# Recognizing an ArsR family regulator with a helical minibinder

A phenylalanine on a helix is the landmark of this site, offering an aromatic ring among threonines and arginines. It belongs to the target, an ArsR family transcriptional regulator from Actinomycetes.

Target sequence, possibly one domain of the protein: MVDVFRALDDETRRLILDGLAERDGQTLFEICTMLTTRHGVGSSRQAISQHLAVLEDAGLVASERRGRTKVHHFNREPLAAIARRWPLTEEKPP

Starting binder, 83 residues: EVTLEELFERYPEFREALEAFAEALEEDGPNPKEERERRSKLVRVVKEIAGSEENFRLIEKFLRLFFDSEEDLREFFREVRSQ

The predicted pose of the binder on its target:
């Protein structure tokens, strides 16, 4: 079982989340393209698919079928839970 | 210098064919018939656009990300170059 902290401890996985934060609902092909063109990351489709599986297991990514394609969404709730656990200020506790 | 984004803009059929092939690789359970059909379509599209050495090198670099082995990629380009 992969927790959120271990899922975030990889630069490629963080870049995937950055891309989804900028434009949500991307296919595996779009994510691979973004990593290659925007970040110079030439990881294989299989490697990126495994990164997405790690992120999904940690609850940070959710996938859905949209017509004939599978798209991936950034689920920020695990990050929001961390922020509520250790708030930036005492005025806004969870 | 030609970028991947410029190549996709210039040849939208290449983007479509490659995306379709990649989707067949990710579908639940292998579907060998659909994978072969999408691969064959990709071969035909790449034949049409790989006429320049600049395009070919960029296409090969990006396609490598979607093939499981060097041998599979080599066979793909053997088909691209055939007849």
């Amino acid at each position: 079982m992969v927790d959120v902290f271990r899922a975030l401890d990889d630069e490629t996985r963080r870049l995937i989340l950055d891309g989804l934060a900028e434009r949500d609902g991307q296919t595996l092909f779009e994510i691979c393209t973004m990593l290659t063109t925007r970040h110079g990351v030439g990881s294989s489709r299989q490697a990126i698919s495994q990164h997405l599986a790690v992120l999904e297991d940690a609850g940070l990514v959710a996938s859905e079928r949209r017509g004939r394609t599978k798209v991936h969404h950034f689920n920020r709730e695990p990050l929001a839970a961390i922020a509520r656990r250790w708030p930036l200020t005492e005025e806004k506790p969870p | 210098e030609v970028t991947l984004e410029e190549l996709f803009e210039r040849y939208p059929e290449f983007r479509e064919a490659l995306e379709a092939f990649a989707e067949a690789l990710e579908e639940d359970g292998p579907n060998p018939k659909e994978e072969r059909e999408r691969r064959s379509k990709l071969v035909r599209v790449v034949k049409e656009i790989a006429g320049s050495e600049e395009n070919f090198r960029l296409i090969e670099k990006f396609l490598r990300l979607f093939f499981d082995s060097e041998e599979d990629l080599r066979e793909f380009f053997r088909e691209v170059r055939s007849q």

All structures and binding outcomes described here come from prediction, and none has been measured.

At the start, that ring, target F29, is surrounded by binder F8, R15, L18, E19, A22, F62 and F66. Target R45 forms a salt bridge with binder D68 and a backbone hydrogen bond with binder L65. Each design makes swaps in the best binder so far, called the parent, and is compared with it.

## 1. R15N/L65Y/D68Y

With R15N/L65Y/D68Y, the binder is predicted to bind far worse. In the parent, R15 rests on target F29, L65 lies against target G42 and S44, and D68 pairs with target R45. Losing that charge pair may contribute, but the new complex is too uncertain to show its contacts.

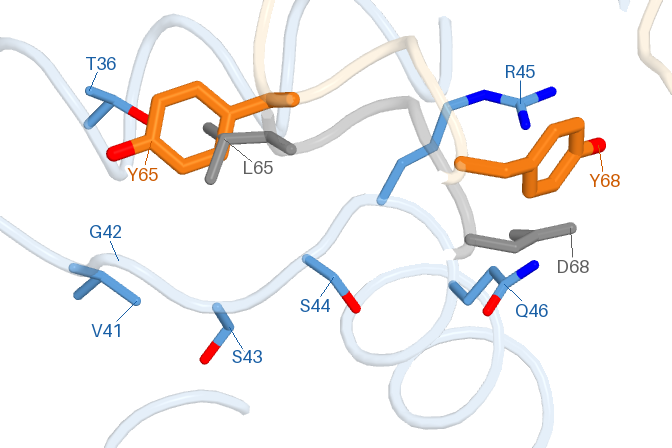
L65Y and D68Y beside target G42, S44, R45 and Q46, with old side chains gray, new ones orange and target residues blue. Only one of the repeated predictions is pictured each time, with dashes for its possible hydrogen bonds; only those that persist from model to model count as bonds in the text.

## 2. E19Y/E26Y/F62Y

E19Y/E26Y/F62Y scores far below the parent. The tyrosines replace residues touching target F29 (E19), L28 (E26), and F29, T33 and T36 (F62). Crowding is conceivable, though no reliable binding geometry emerges to support it.

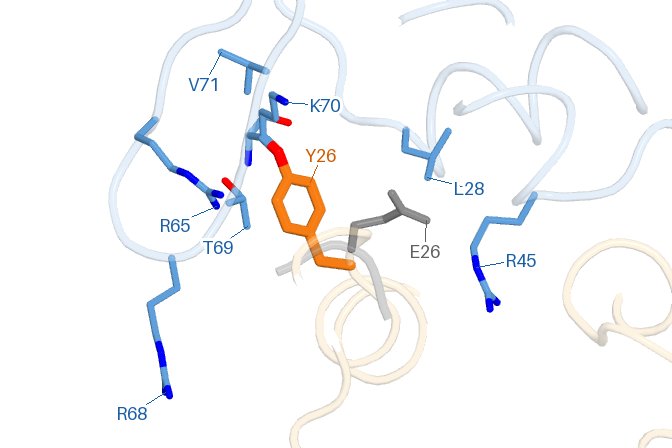
E26Y near target L28, R45 and K70.

## 3. L18K/E23Y/E26T

After L18K/E23Y/E26T, the modelled interaction gets much weaker. The original side chains meet target F29, T69 and L28, respectively, while their replacements cannot be placed with confidence. Putting a charged lysine in the nonpolar cluster around F29 is one possible cost.

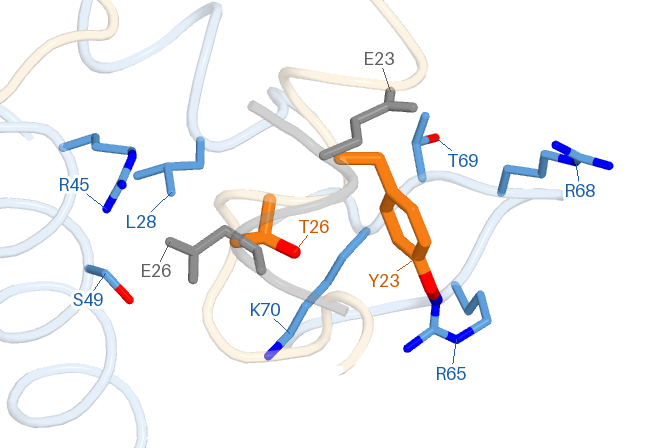
E26T and E23Y with target L28, R68, T69 and K70.

## 4. R15Y/E19G/E23D

R15Y/E19G/E23D is predicted to bind better and becomes the parent. Binder Y15 keeps the arginine's contact with target F29, now through an aromatic side chain. G19 only grazes that ring and removes a negative charge that sat near target E30. D23, shorter than the glutamate that leaned on target T69, just reaches T69 and nearby T27. Aromatic packing and relief of repulsion are both plausible benefits, but the swaps share the credit.

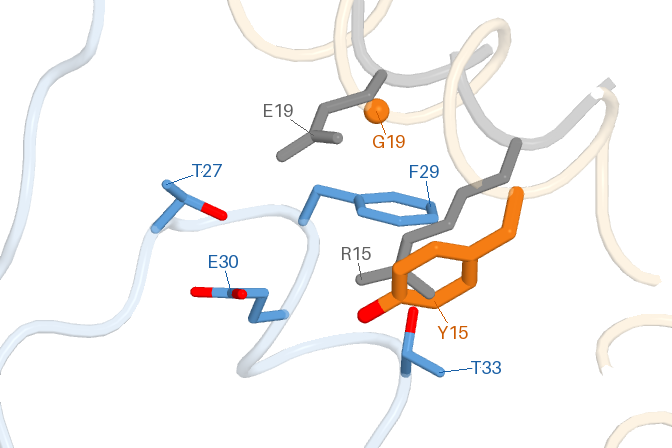
R15Y and E19G around target F29, E30 and T33.

## 5. D23S/P30K/L65Y

By the score, D23S/P30K/L65Y is far inferior. Binder S23 gains a hydrogen bond to the backbone of target R68 and rests on T69, while binder position 30 has no lasting contact before or after. Y65 keeps the backbone bond to target R45 and the contact with G42, but loses S44. A ring may suit this target loop less well than leucine does.

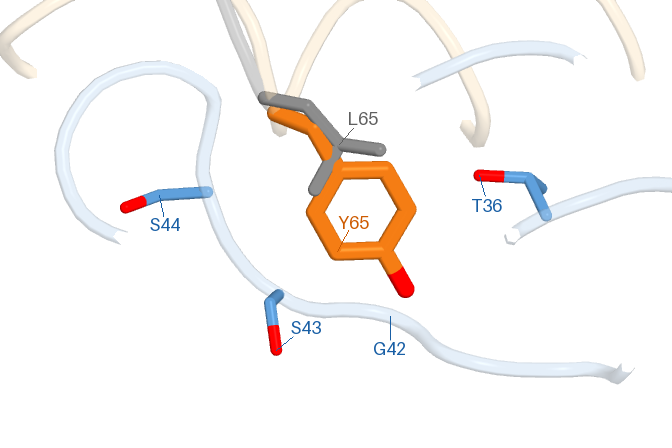
L65Y beside target G42, S43 and S44.

## 6. D23E/L65W

The pair D23E/L65W makes the modelled interaction much weaker. E23 regains its contact with target T69, while W65 trades target G42, S44 and the R45 backbone bond for C32. Binder F66 picks up a backbone hydrogen bond to R45 but loses C32, and binder F62 leaves target F29 and T33. The bulky indole seems to disturb how helix 4 sits.

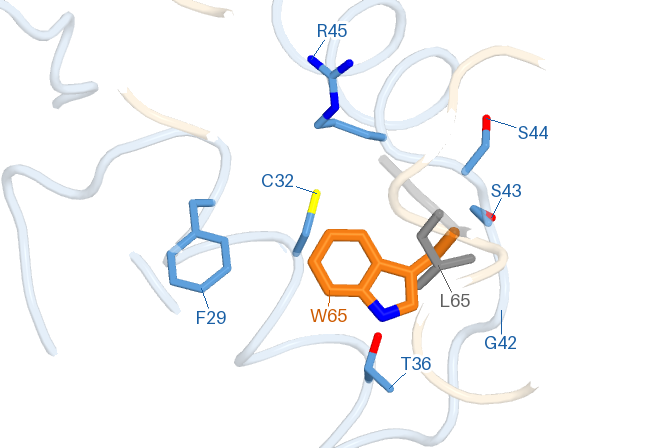
L65W among target C32, G42, S44 and R45.

## 7. L18F/L25Y/L65T

The design carrying L18F/L25Y/L65T scores far below the parent. Binder F18 and Y25 still meet target F29 and R45, respectively. T65 retains the backbone bond to R45 but gives up target G42 and S44. That lost packing may matter, although either new ring could also be costly.

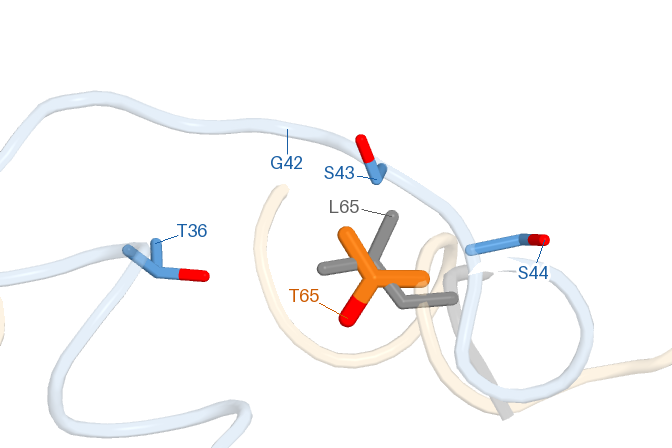
L65T with target T36, G42 and S44.

## 8. D23N/E27Y

D23N/E27Y scores about level with the parent and is not kept. Binder N23 settles against target T69, which aspartate only brushed. Y27 lies on target R68, replacing glutamate's glancing contact with target R65. The fuller contacts bring no evident advantage.

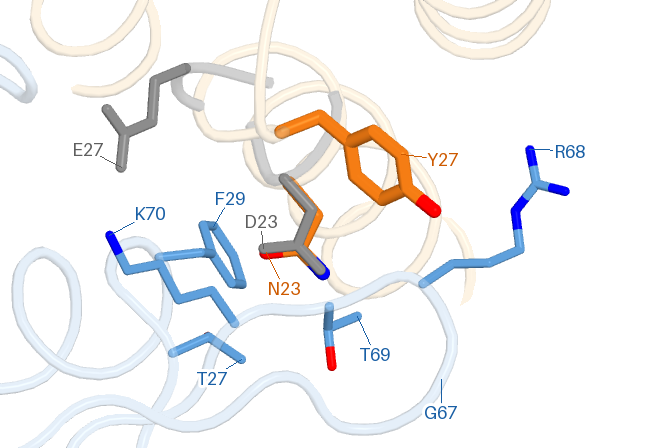
D23N and E27Y near target T27, R68 and T69.

## 9. E5R/G19V

Predicted binding is far worse with E5R/G19V. In the parent, E5 touches target T37 and G19 skims target F29; the variant has no dependable placement. Valine branches close to the backbone and may crowd a spot that accepts glycine or flexible glutamate, but the charge reversal at binder position 5 could also be responsible.

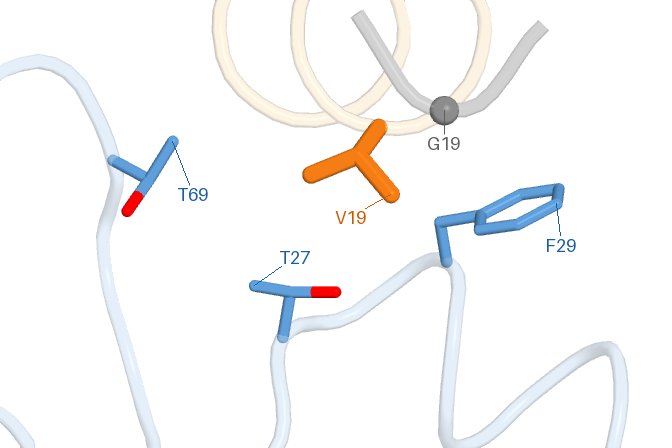
G19V beside target T27, F29 and T69.

## 10. E5H/F66Y

E5H/F66Y is inferior by the score. H5 has only a faint hold on target T37, where glutamate packed. Y66 preserves phenylalanine's contacts with target F29, C32 and R45. Binder F8 and Y15 gain target T37 and T33, respectively, but binder F62 loses F29 and T33, suggesting an unfavorable shift in the aromatic cluster.

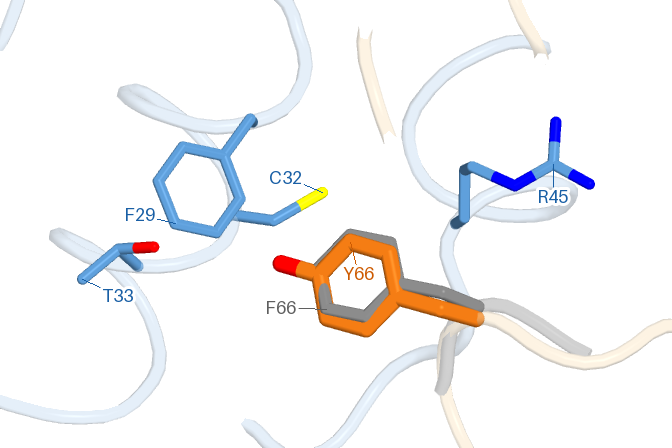
F66Y against target F29, C32 and R45.

## 11. F66W

The single swap F66W weakens the modelled interaction. Tryptophan keeps target F29, C32 and R45 and adds L28, so the contacts alone do not explain the decline. Together with the tyrosine design, it suggests a space best matched to plain phenylalanine.

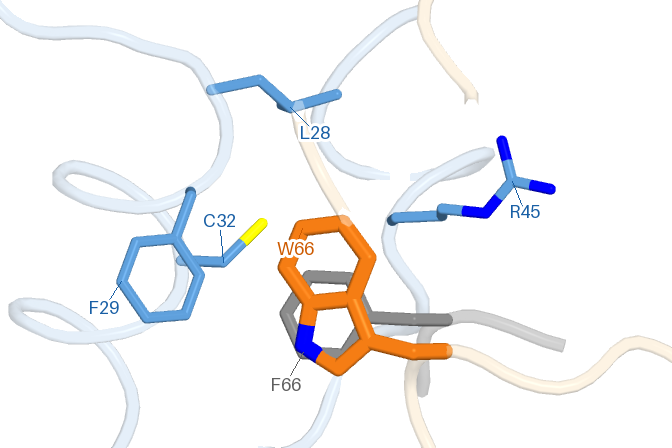
F66W among target L28, F29, C32 and R45.

## 12. A22G/E26M/D68T

A22G/E26M/D68T is predicted to bind far worse. G22 loses alanine's contact with target F29 and merely grazes R45, while M26 keeps target L28 and adds K70. Binder T68 touches target Q46 but lacks the parent's hydrogen bond to it and the salt bridge to R45. These losses may outweigh gains elsewhere, which include backbone hydrogen bonds from binder D28 and F66 to target R65 and R45.

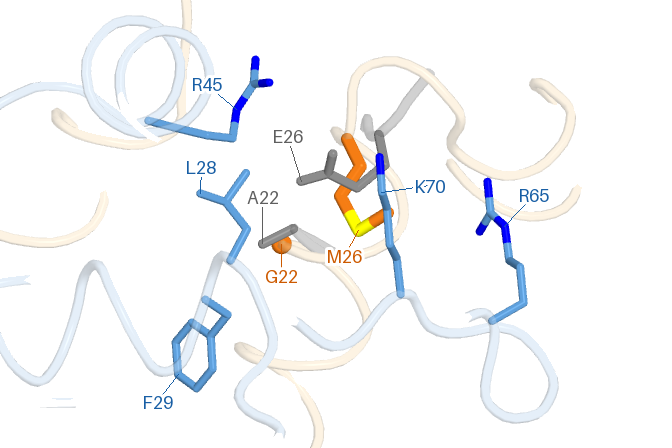
E26M and A22G with target L28, F29, R45 and K70.

## 13. D68L

On its own, D68L scores below the parent. Leucine rests against target Q46, but cannot reproduce aspartate's hydrogen bond to it or the salt bridge with target R45. Nonpolar contact appears to be a poor substitute for a carboxylate here.

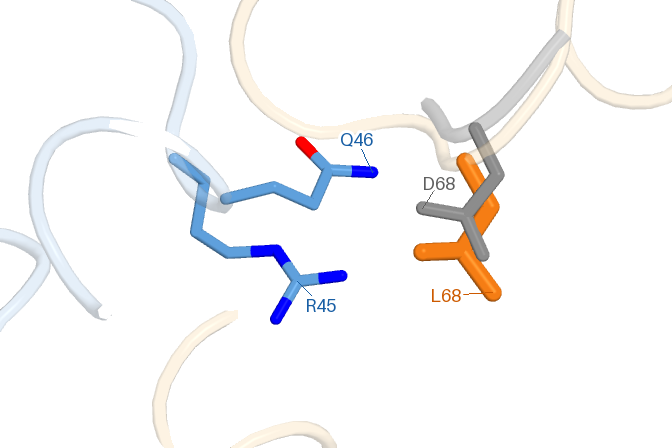
D68L beside target R45 and Q46.

## 14. E27L

With E27L, the modelled interaction gets stronger, and the swap is carried forward. Where glutamate scarcely reached target R65, leucine nestles against target R68 and T69. Neighboring binder E26 also gains contact with target K70 and a hydrogen bond to H72. Leucine probably suits the carbon-rich parts of arginine and threonine, helping seat this end of helix 2.

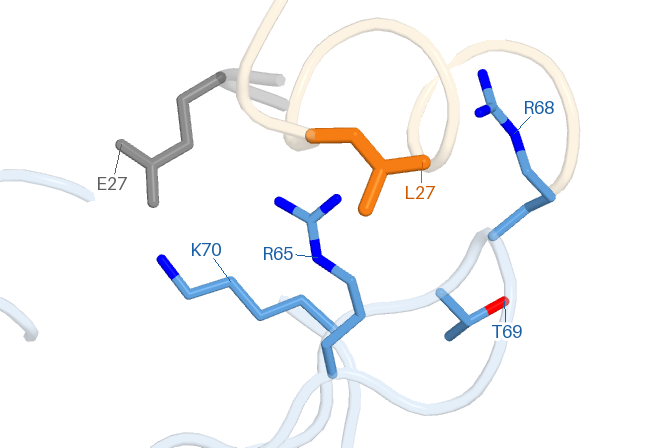
E27L near target R65, R68, T69 and K70, with the old binder superimposed on the new pose.

## 15. E35L/E53P

E35L/E53P is superior by the score and becomes the parent. Neither binder position, 35 in helix 3 or 53 in helix 4, touches the target consistently before or after. The contacts offer no explanation; an effect on the binder's own shape is possible.

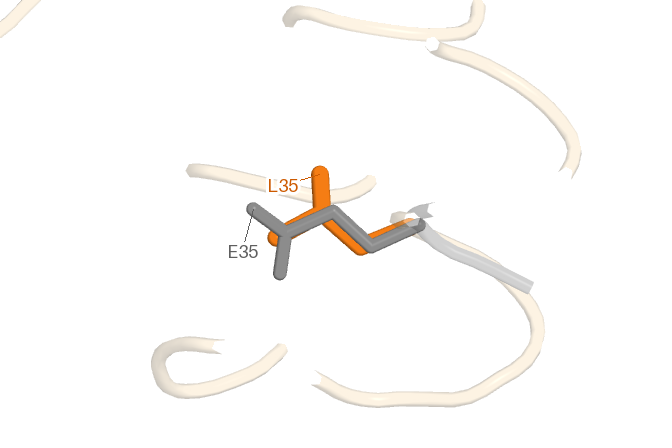
E35L, with no target residue near enough to be drawn.

## 16. F8L/A24Y

F8L/A24Y leaves predicted binding about unchanged, and the parent stays. Binder F8 packed against target T33, whereas L8 only brushes T33 and T37. Y24 just reaches target R68 from a position that had no stable contact. Binder D23 exchanges target T69 for hydrogen bonds to target T27 and the F29 backbone, so gains and losses may cancel.

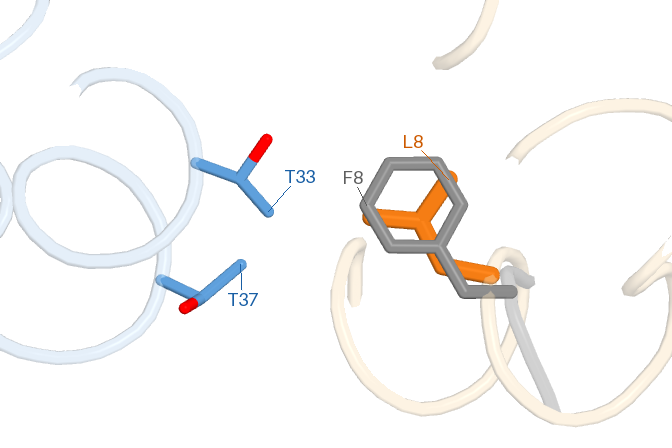
F8L beside target T33 and T37.

## What the target asks of a binder

The best binder overall is design 15, which carries R15Y/E19G/E23D/E27L/E35L/E53P. It scores far above the start, and its interface is predicted with confidence.

Final sequence: EVTLEELFERYPEFYEALGAFADALELDGPNPKELRERRSKLVRVVKEIAGSPENFRLIEKFLRLFFDSEEDLREFFREVRSQ

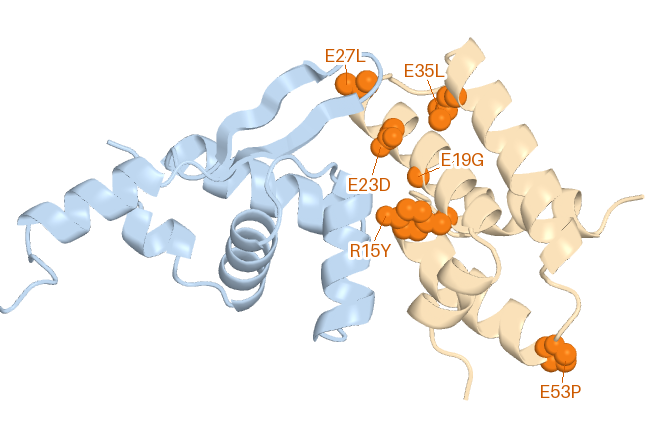
The whole final complex, with the target pale blue, the binder pale orange and side chains that differ from the start as orange spheres.

The predictions favor a largely nonpolar enclosure for target F29, built from binder Y15, L18, A22, F62 and F66, with glycine at nearby position 19. At target R45, they favor binder D68 for the salt bridge and L65 for a backbone hydrogen bond combined with packing on the adjacent loop. Against target R65, R68 and T69, they favor leucine at binder position 27, beside an E26 that hydrogen-bonds to target H72. Binder E34 adds a salt bridge to target R68.

The clearest things to avoid in the binder are tryptophan at 66 and leucine in place of the acid at 68, each predicted to weaken binding on its own. Replacing L65, adding hydroxyls to F62 or F66, putting a charge at 18, or placing valine or tyrosine at 19 also looks unfavorable, though only on the evidence of combined swaps.